Researcher: The target is glutaredoxin from Eubacteriales: MKDVLMFMTSWCPYCKKAFSMIDEVRGEKEAYKDVEIVTIDEDKERKYADTFDYYRVPTFYVDGEKVHEGAATIDNIRKVFELAVG

The starting minibinder is: SKELEKVLEEGQKAFANMAEKVINKLEAQGKPEKAIAWVDKAAMAFRKETDRYLKTVEERGMAEEEGKEGMRALSSYMISLALEDAEKLLNN

Here is the predicted structure of the unmutated complex.
């Protein structure tokens, strides 16, 4: 199980949509149940977030590699889970 | 100040609630790419102007109540400007 980071803000509407999609996708496969997504609020952890090379939220990293930046479709979220389960 | 930051957070929540409604309407019209572009522009403008205002309050040493009133007015103004742009996209 690979490490997943999601950069977000509490007021980004596409982050809210991504959280809903994450909940939906997690329920699609047994293999997805144990995928842990660590959320980093860039407004609260600015110094840490600034060490990563991204410009829009939400942004997803799997094992340190950026796999998606910006508004996400449900297929983008499925890809994050597939990469995490490897 | 923490009180000014709380007022900013209120504005951010209002922006997010408005933006969610606009996005849903544009998506229902088959315009998801326009929704993305609109949010990018509106959120960037909101953050830029509210950050600039926070610096102004700090630099000028504004009274707490004056700073809070200005932040509410700015937030409302930025939301109304974003809505004006959104209405053009929704009506086309």

All structures and binding effects here are predicted, not measured.

Does E27->Y weaken or strengthen the binder's grip?

Modeller: It greatly weakens the predicted grip. E27, on binder helix 1, forms a salt bridge with target K17, and the mutant has no reliable pose. Losing that charge pair is a plausible cause.

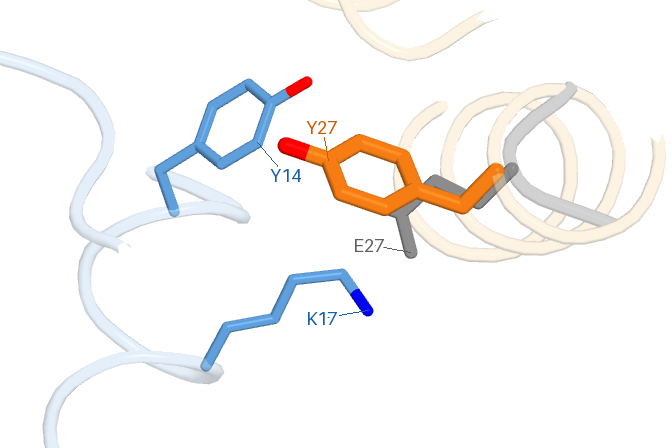
E27->Y is overlaid on the earlier pose, with the old side chain gray, the new one orange, and target Y14 and K17 blue. Throughout, dashed lines are the polar contacts of just the one model drawn; the text counts only contacts that most of the models share.

Researcher: Is R47->M a gain-of-affinity substitution?

Modeller: No, it reduces predicted affinity. On helix 2, R47 lies against target W11 and pairs with target E42 and D43. Methionine keeps only the tryptophan contact, suggesting that the charge matters.

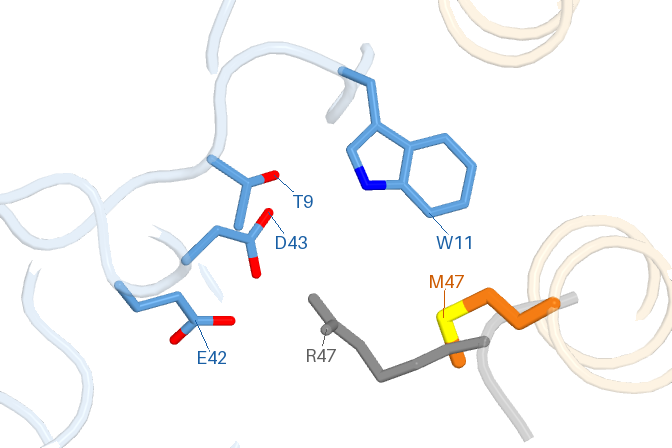
R47->M is shown with target T9, W11, E42 and D43.

Researcher: Is E20->D/I23->L/P32->S/A43->F favourable for binding?

Modeller: No, it is predicted to be unfavourable. The shorter D20 loses the bridge to target K16, L23 keeps target P13 but loses Y14 and K17, and S32 gives up a glancing contact with Y14. F43 extends beyond target W11 to C12 and V57, and binder R47 gains a hydrogen bond to the target Y55 backbone, apparently without offsetting the losses.

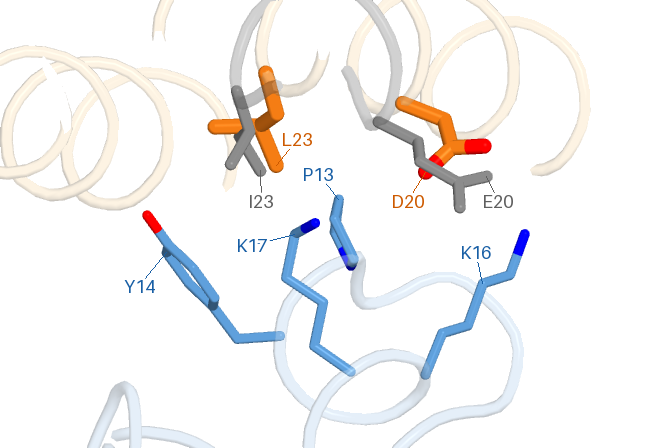
I23->L and E20->D are shown with target P13, Y14, K16 and K17.

Researcher: Would E27->D/A35->K/I36->V/F46->Y be preferred over the incumbent, our best design so far?

Modeller: No, the incumbent is expected to bind far better. Its E27 pairs with target K17, A35 and I36 sit by target Y14, and F46 meets target W11. The mutant cannot be placed with confidence, and no single substitution can be blamed.

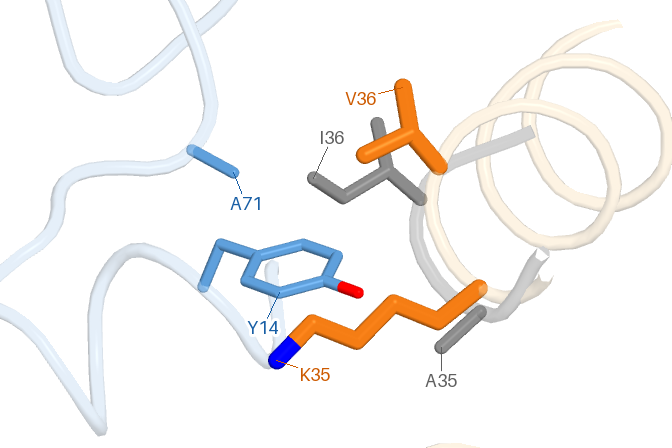
I36->V and A35->K are overlaid on the earlier pose beside target Y14 and A71.

Researcher: What happens to affinity with F15->V?

Modeller: Predicted affinity falls sharply. Valine still touches target W11 from helix 1, but binder R47 stops doing so. The larger phenylalanine may organise the packing around that tryptophan.

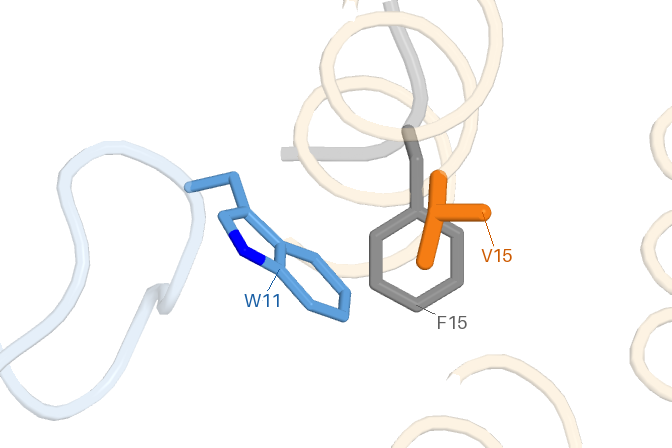
F15->V is shown with target W11.

Researcher: Is the binder worse after Q12->E?

Modeller: Yes, it is modelled to bind worse. Both side chains rest on target W11, but glutamate brings a negative charge close to target D43, which probably repels it.

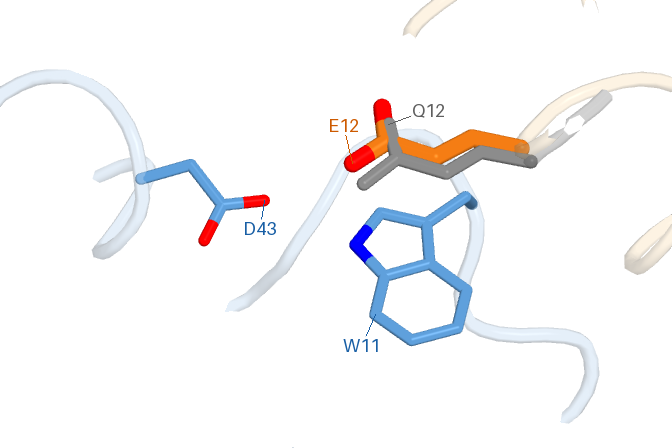
Q12->E is shown with target W11 and D43.

Researcher: Does A19->I/E20->D/I36->Y/R47->H loosen or tighten binding?

Modeller: It loosens predicted binding considerably. The original residues meet, respectively, target P13, K16, the Y14 and A71 patch, and W11 with E42 and D43. No dependable pose emerges for the mutant. Crowding and lost salt bridges could both contribute.

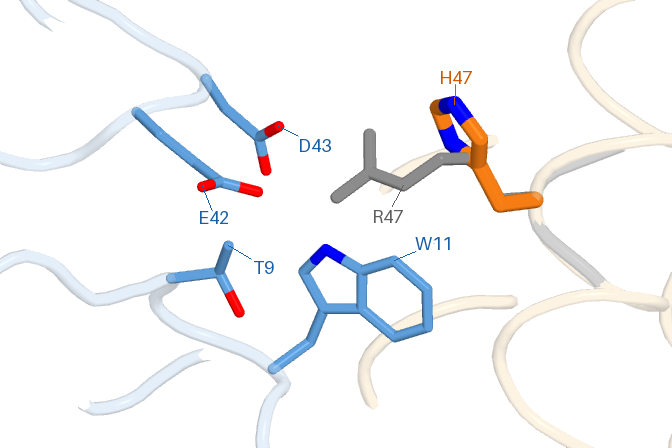
R47->H is overlaid on the earlier pose beside target T9, W11, E42 and D43.

Researcher: Does F15->K/E20->R/N24->Q/E27->I gain affinity?

Modeller: No, computed affinity drops steeply, and the binder's placement becomes uncertain. Helix 1 gives up a ring against target W11 and the acids paired with target K16 and K17, while N24, which hydrogen-bonds to that K17, is lengthened. A more positive helix probably suits those lysines poorly.

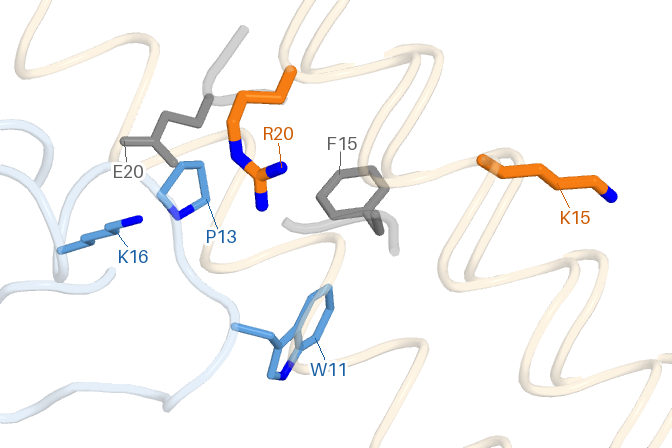
E20->R and F15->K are overlaid on the earlier pose beside target W11, P13 and K16.

Researcher: Is D40->N a favourable change?

Modeller: No, the prediction is unfavourable. D40 on helix 2 forms a salt bridge with target loop residue R56, which asparagine only grazes. Their similar sizes point to charge as the difference.

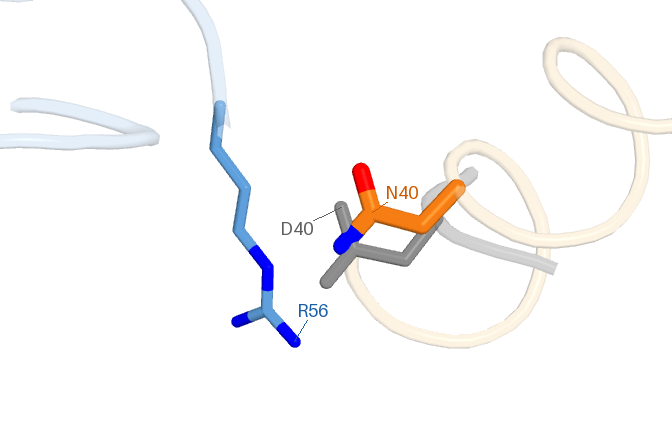
D40->N is shown with target R56.

Researcher: Would the Q12->A mutant be preferred over the incumbent?

Modeller: No, neither is predicted to bind better, so the starting design stays. Alanine keeps target W11 and adds S10, while binder L8 reaches W11 and binder E20 reaches target K17. Binder A16, I36 and R47 lose contacts with target W11, A71 and E42, respectively. These changes may cancel out.

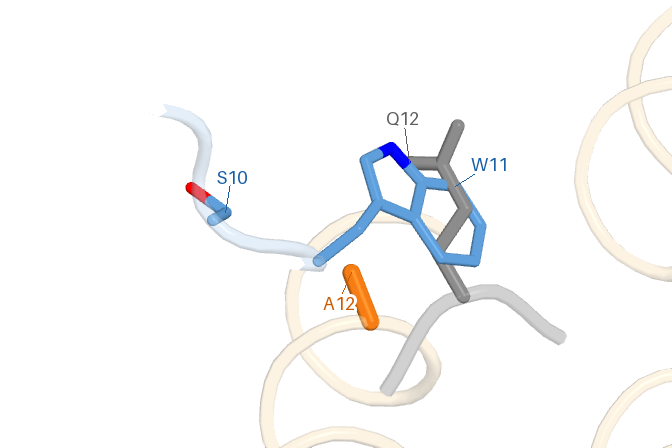
Q12->A is shown with target S10 and W11.

Researcher: What does A16->G do to affinity?

Modeller: Predicted affinity rises, and this mutant becomes the incumbent. Alanine on helix 1 sits against target W11, whereas glycine hardly reaches it. Removing the methyl may give the ring room, though the contacts alone do not explain the gain.

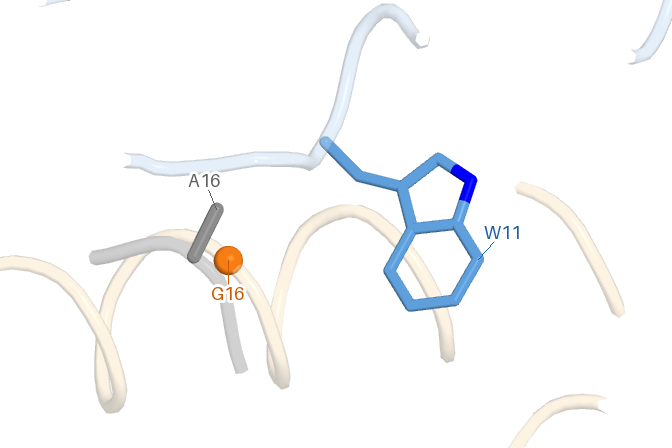
A16->G is shown with target W11.

Researcher: With G16 carried forward, does S75->T make a worse binder?

Modeller: No, predicted binding is about the same. Neither residue makes lasting contact with the target from helix 3, and serine stays.

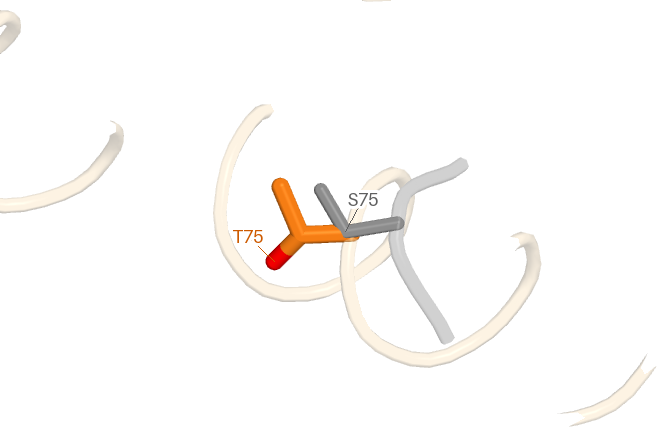
S75->T is shown with no target residue close enough to draw.

Researcher: Does I36->E weaken or strengthen the grip?

Modeller: It weakens the modelled grip. The backbone hydrogen bond to target Y14 and the packing against Y14 and A71 persist, so the contacts offer no explanation. Partly burying a charge may be costly.

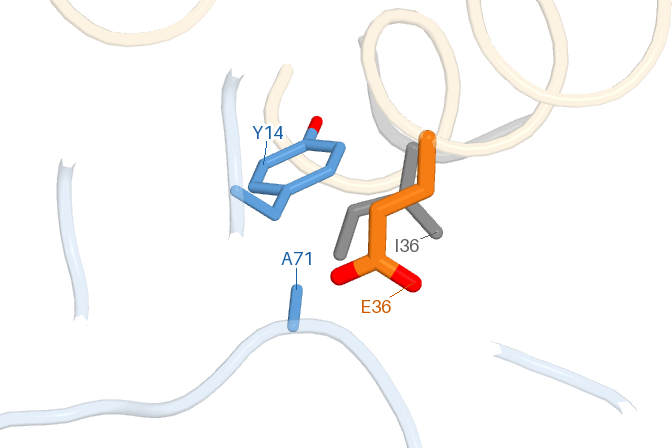
I36->E is shown with target Y14 and A71.

Researcher: Is D40->M a gain-of-affinity substitution?

Modeller: No, it greatly reduces predicted affinity. Methionine cannot replace the salt bridge to target R56, and no trustworthy pose results. As with asparagine, the acid seems to be missed.

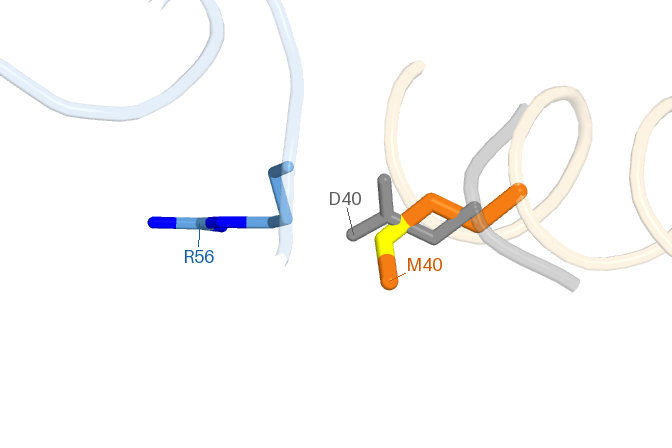
D40->M is shown with target R56.

Researcher: Is R47->W favourable for binding?

Modeller: No, it is predicted to be strongly unfavourable. Although arginine sits near the like-charged target R46, it engages target W11, E42 and D43. Tryptophan holds none of these, and binder A43 also loses W11. Bulk appears to be no substitute for a flexible, positive side chain.

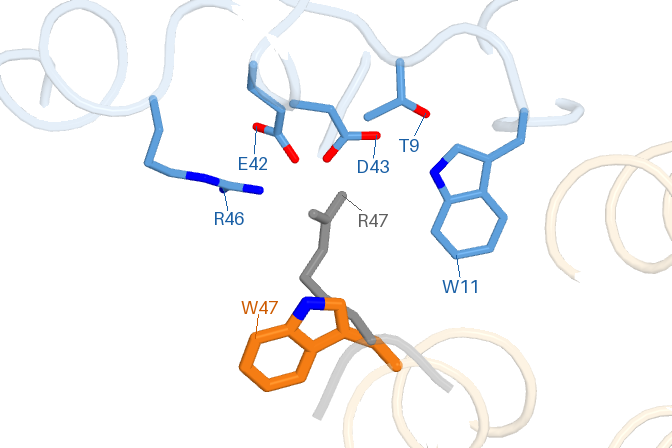
R47->W is shown with target T9, W11, E42, D43 and R46.

Researcher: Would Q12->S/G16->W/A19->F/V39->W be preferred over the incumbent?

Modeller: No, the incumbent is expected to bind far better. S12 trades target W11 for a hydrogen bond to target D43, W16 presses on W11, F19 loses target P13, and W39 adds target C12 to P13 and Y14. The binder shifts, pulling its F15 off W11 and its I23 and N24 off target K17. Three new aromatic side chains may overfill the interface.

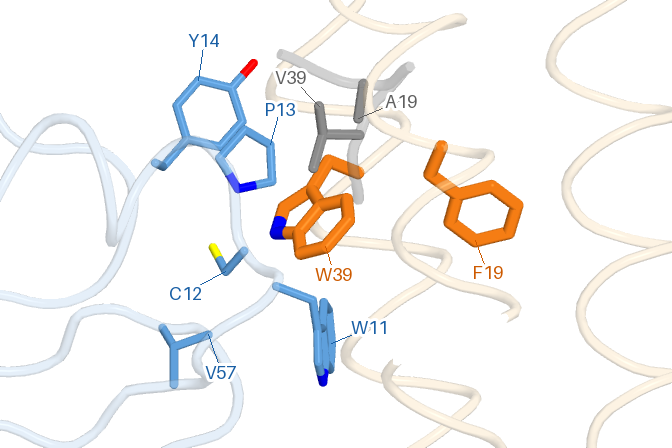
V39->W and A19->F are shown with target W11, C12, P13, Y14 and V57.

Researcher: What happens to affinity with V39->H/A43->M/M44->A/A86->G?

Modeller: Computed affinity rises, making this the incumbent. H39 keeps valine's contacts with target P13 and Y14. M43 reaches target T9, C12 and V57 as well as alanine's partner W11, while binder positions 44 and 86 have no stable target contact before or after. Binder E20 gains target P13, and I23 loses target K17. Fuller packing by methionine is a plausible explanation, but its effect is not isolated.

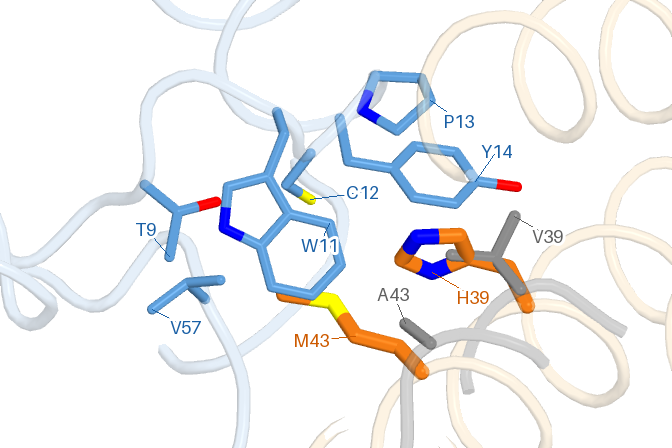
A43->M and V39->H are shown with target T9, W11, C12, P13, Y14 and V57.

Researcher: Is the binder worse than this incumbent after Q12->M/A19->Q/P32->H/F46->L?

Modeller: Yes, predicted binding is much worse. M12 moves from target W11 to D43, and Q19 from target P13 to W11. L46 only brushes W11 and D43, while H32, like proline, skims target Y14. In the shifted pose, binder N24 and E27 leave target K17 for P13 and Y14, and I36 loses its backbone hydrogen bond. The new contacts seem a poor exchange.

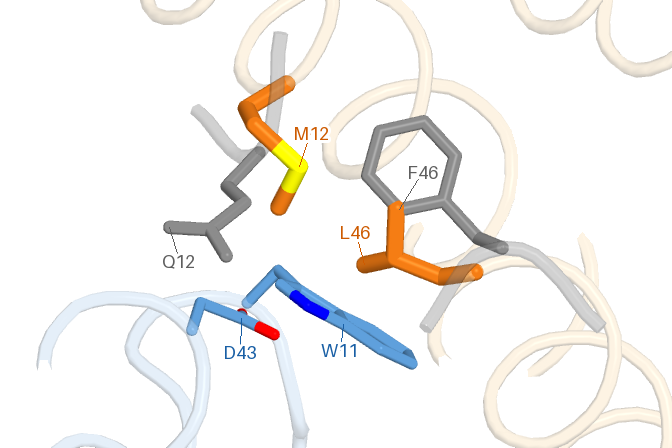
Q12->M and F46->L are shown with target W11 and D43, the old binder overlaid on the new pose.

Researcher: Which design is best overall?

Modeller: The one carrying A16->G/V39->H/A43->M/M44->A/A86->G, predicted to bind far better than the start, with a confidently modelled interface. Its sequence is: SKELEKVLEEGQKAFGNMAEKVINKLEAQGKPEKAIAWHDKAMAAFRKETDRYLKTVEERGMAEEEGKEGMRALSSYMISLALEDGEKLLNN

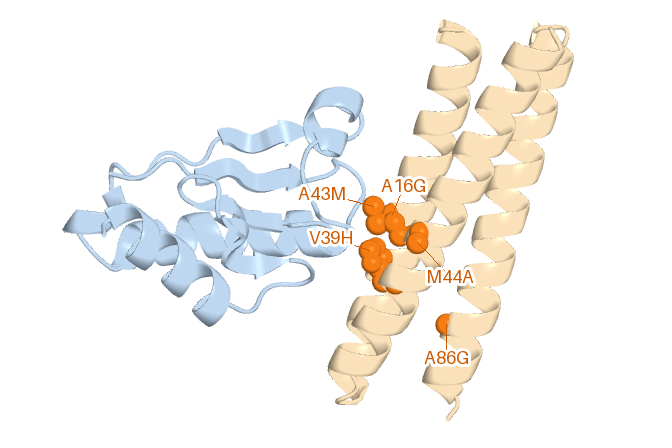
The final complex has the target in pale blue and the binder in pale orange, with side chains that differ from the start as orange spheres.

Researcher: What does this target want from a binder?

Modeller: The predictions favour a snug surround for target W11, built from binder Q12, F15, M43, F46 and R47, with tiny glycine at 16. Position 15 prefers phenylalanine to valine, while 12 tolerates alanine. Binder A19, I23, I36 and H39 cover target P13 and Y14, though H39 and M43 are supported only as part of a group.

Around that core, they favour complementary charges: binder E20 for target K16, E27 and polar N24 for target K17, D40 for target R56, and R47 for target E42 and D43. Binder D51 also pairs with target R46 in the final model. They argue against removing the charges at binder positions 27, 40 and 47, putting acids at 12 or 36, or adding large rings at 16, 19 and 39 together.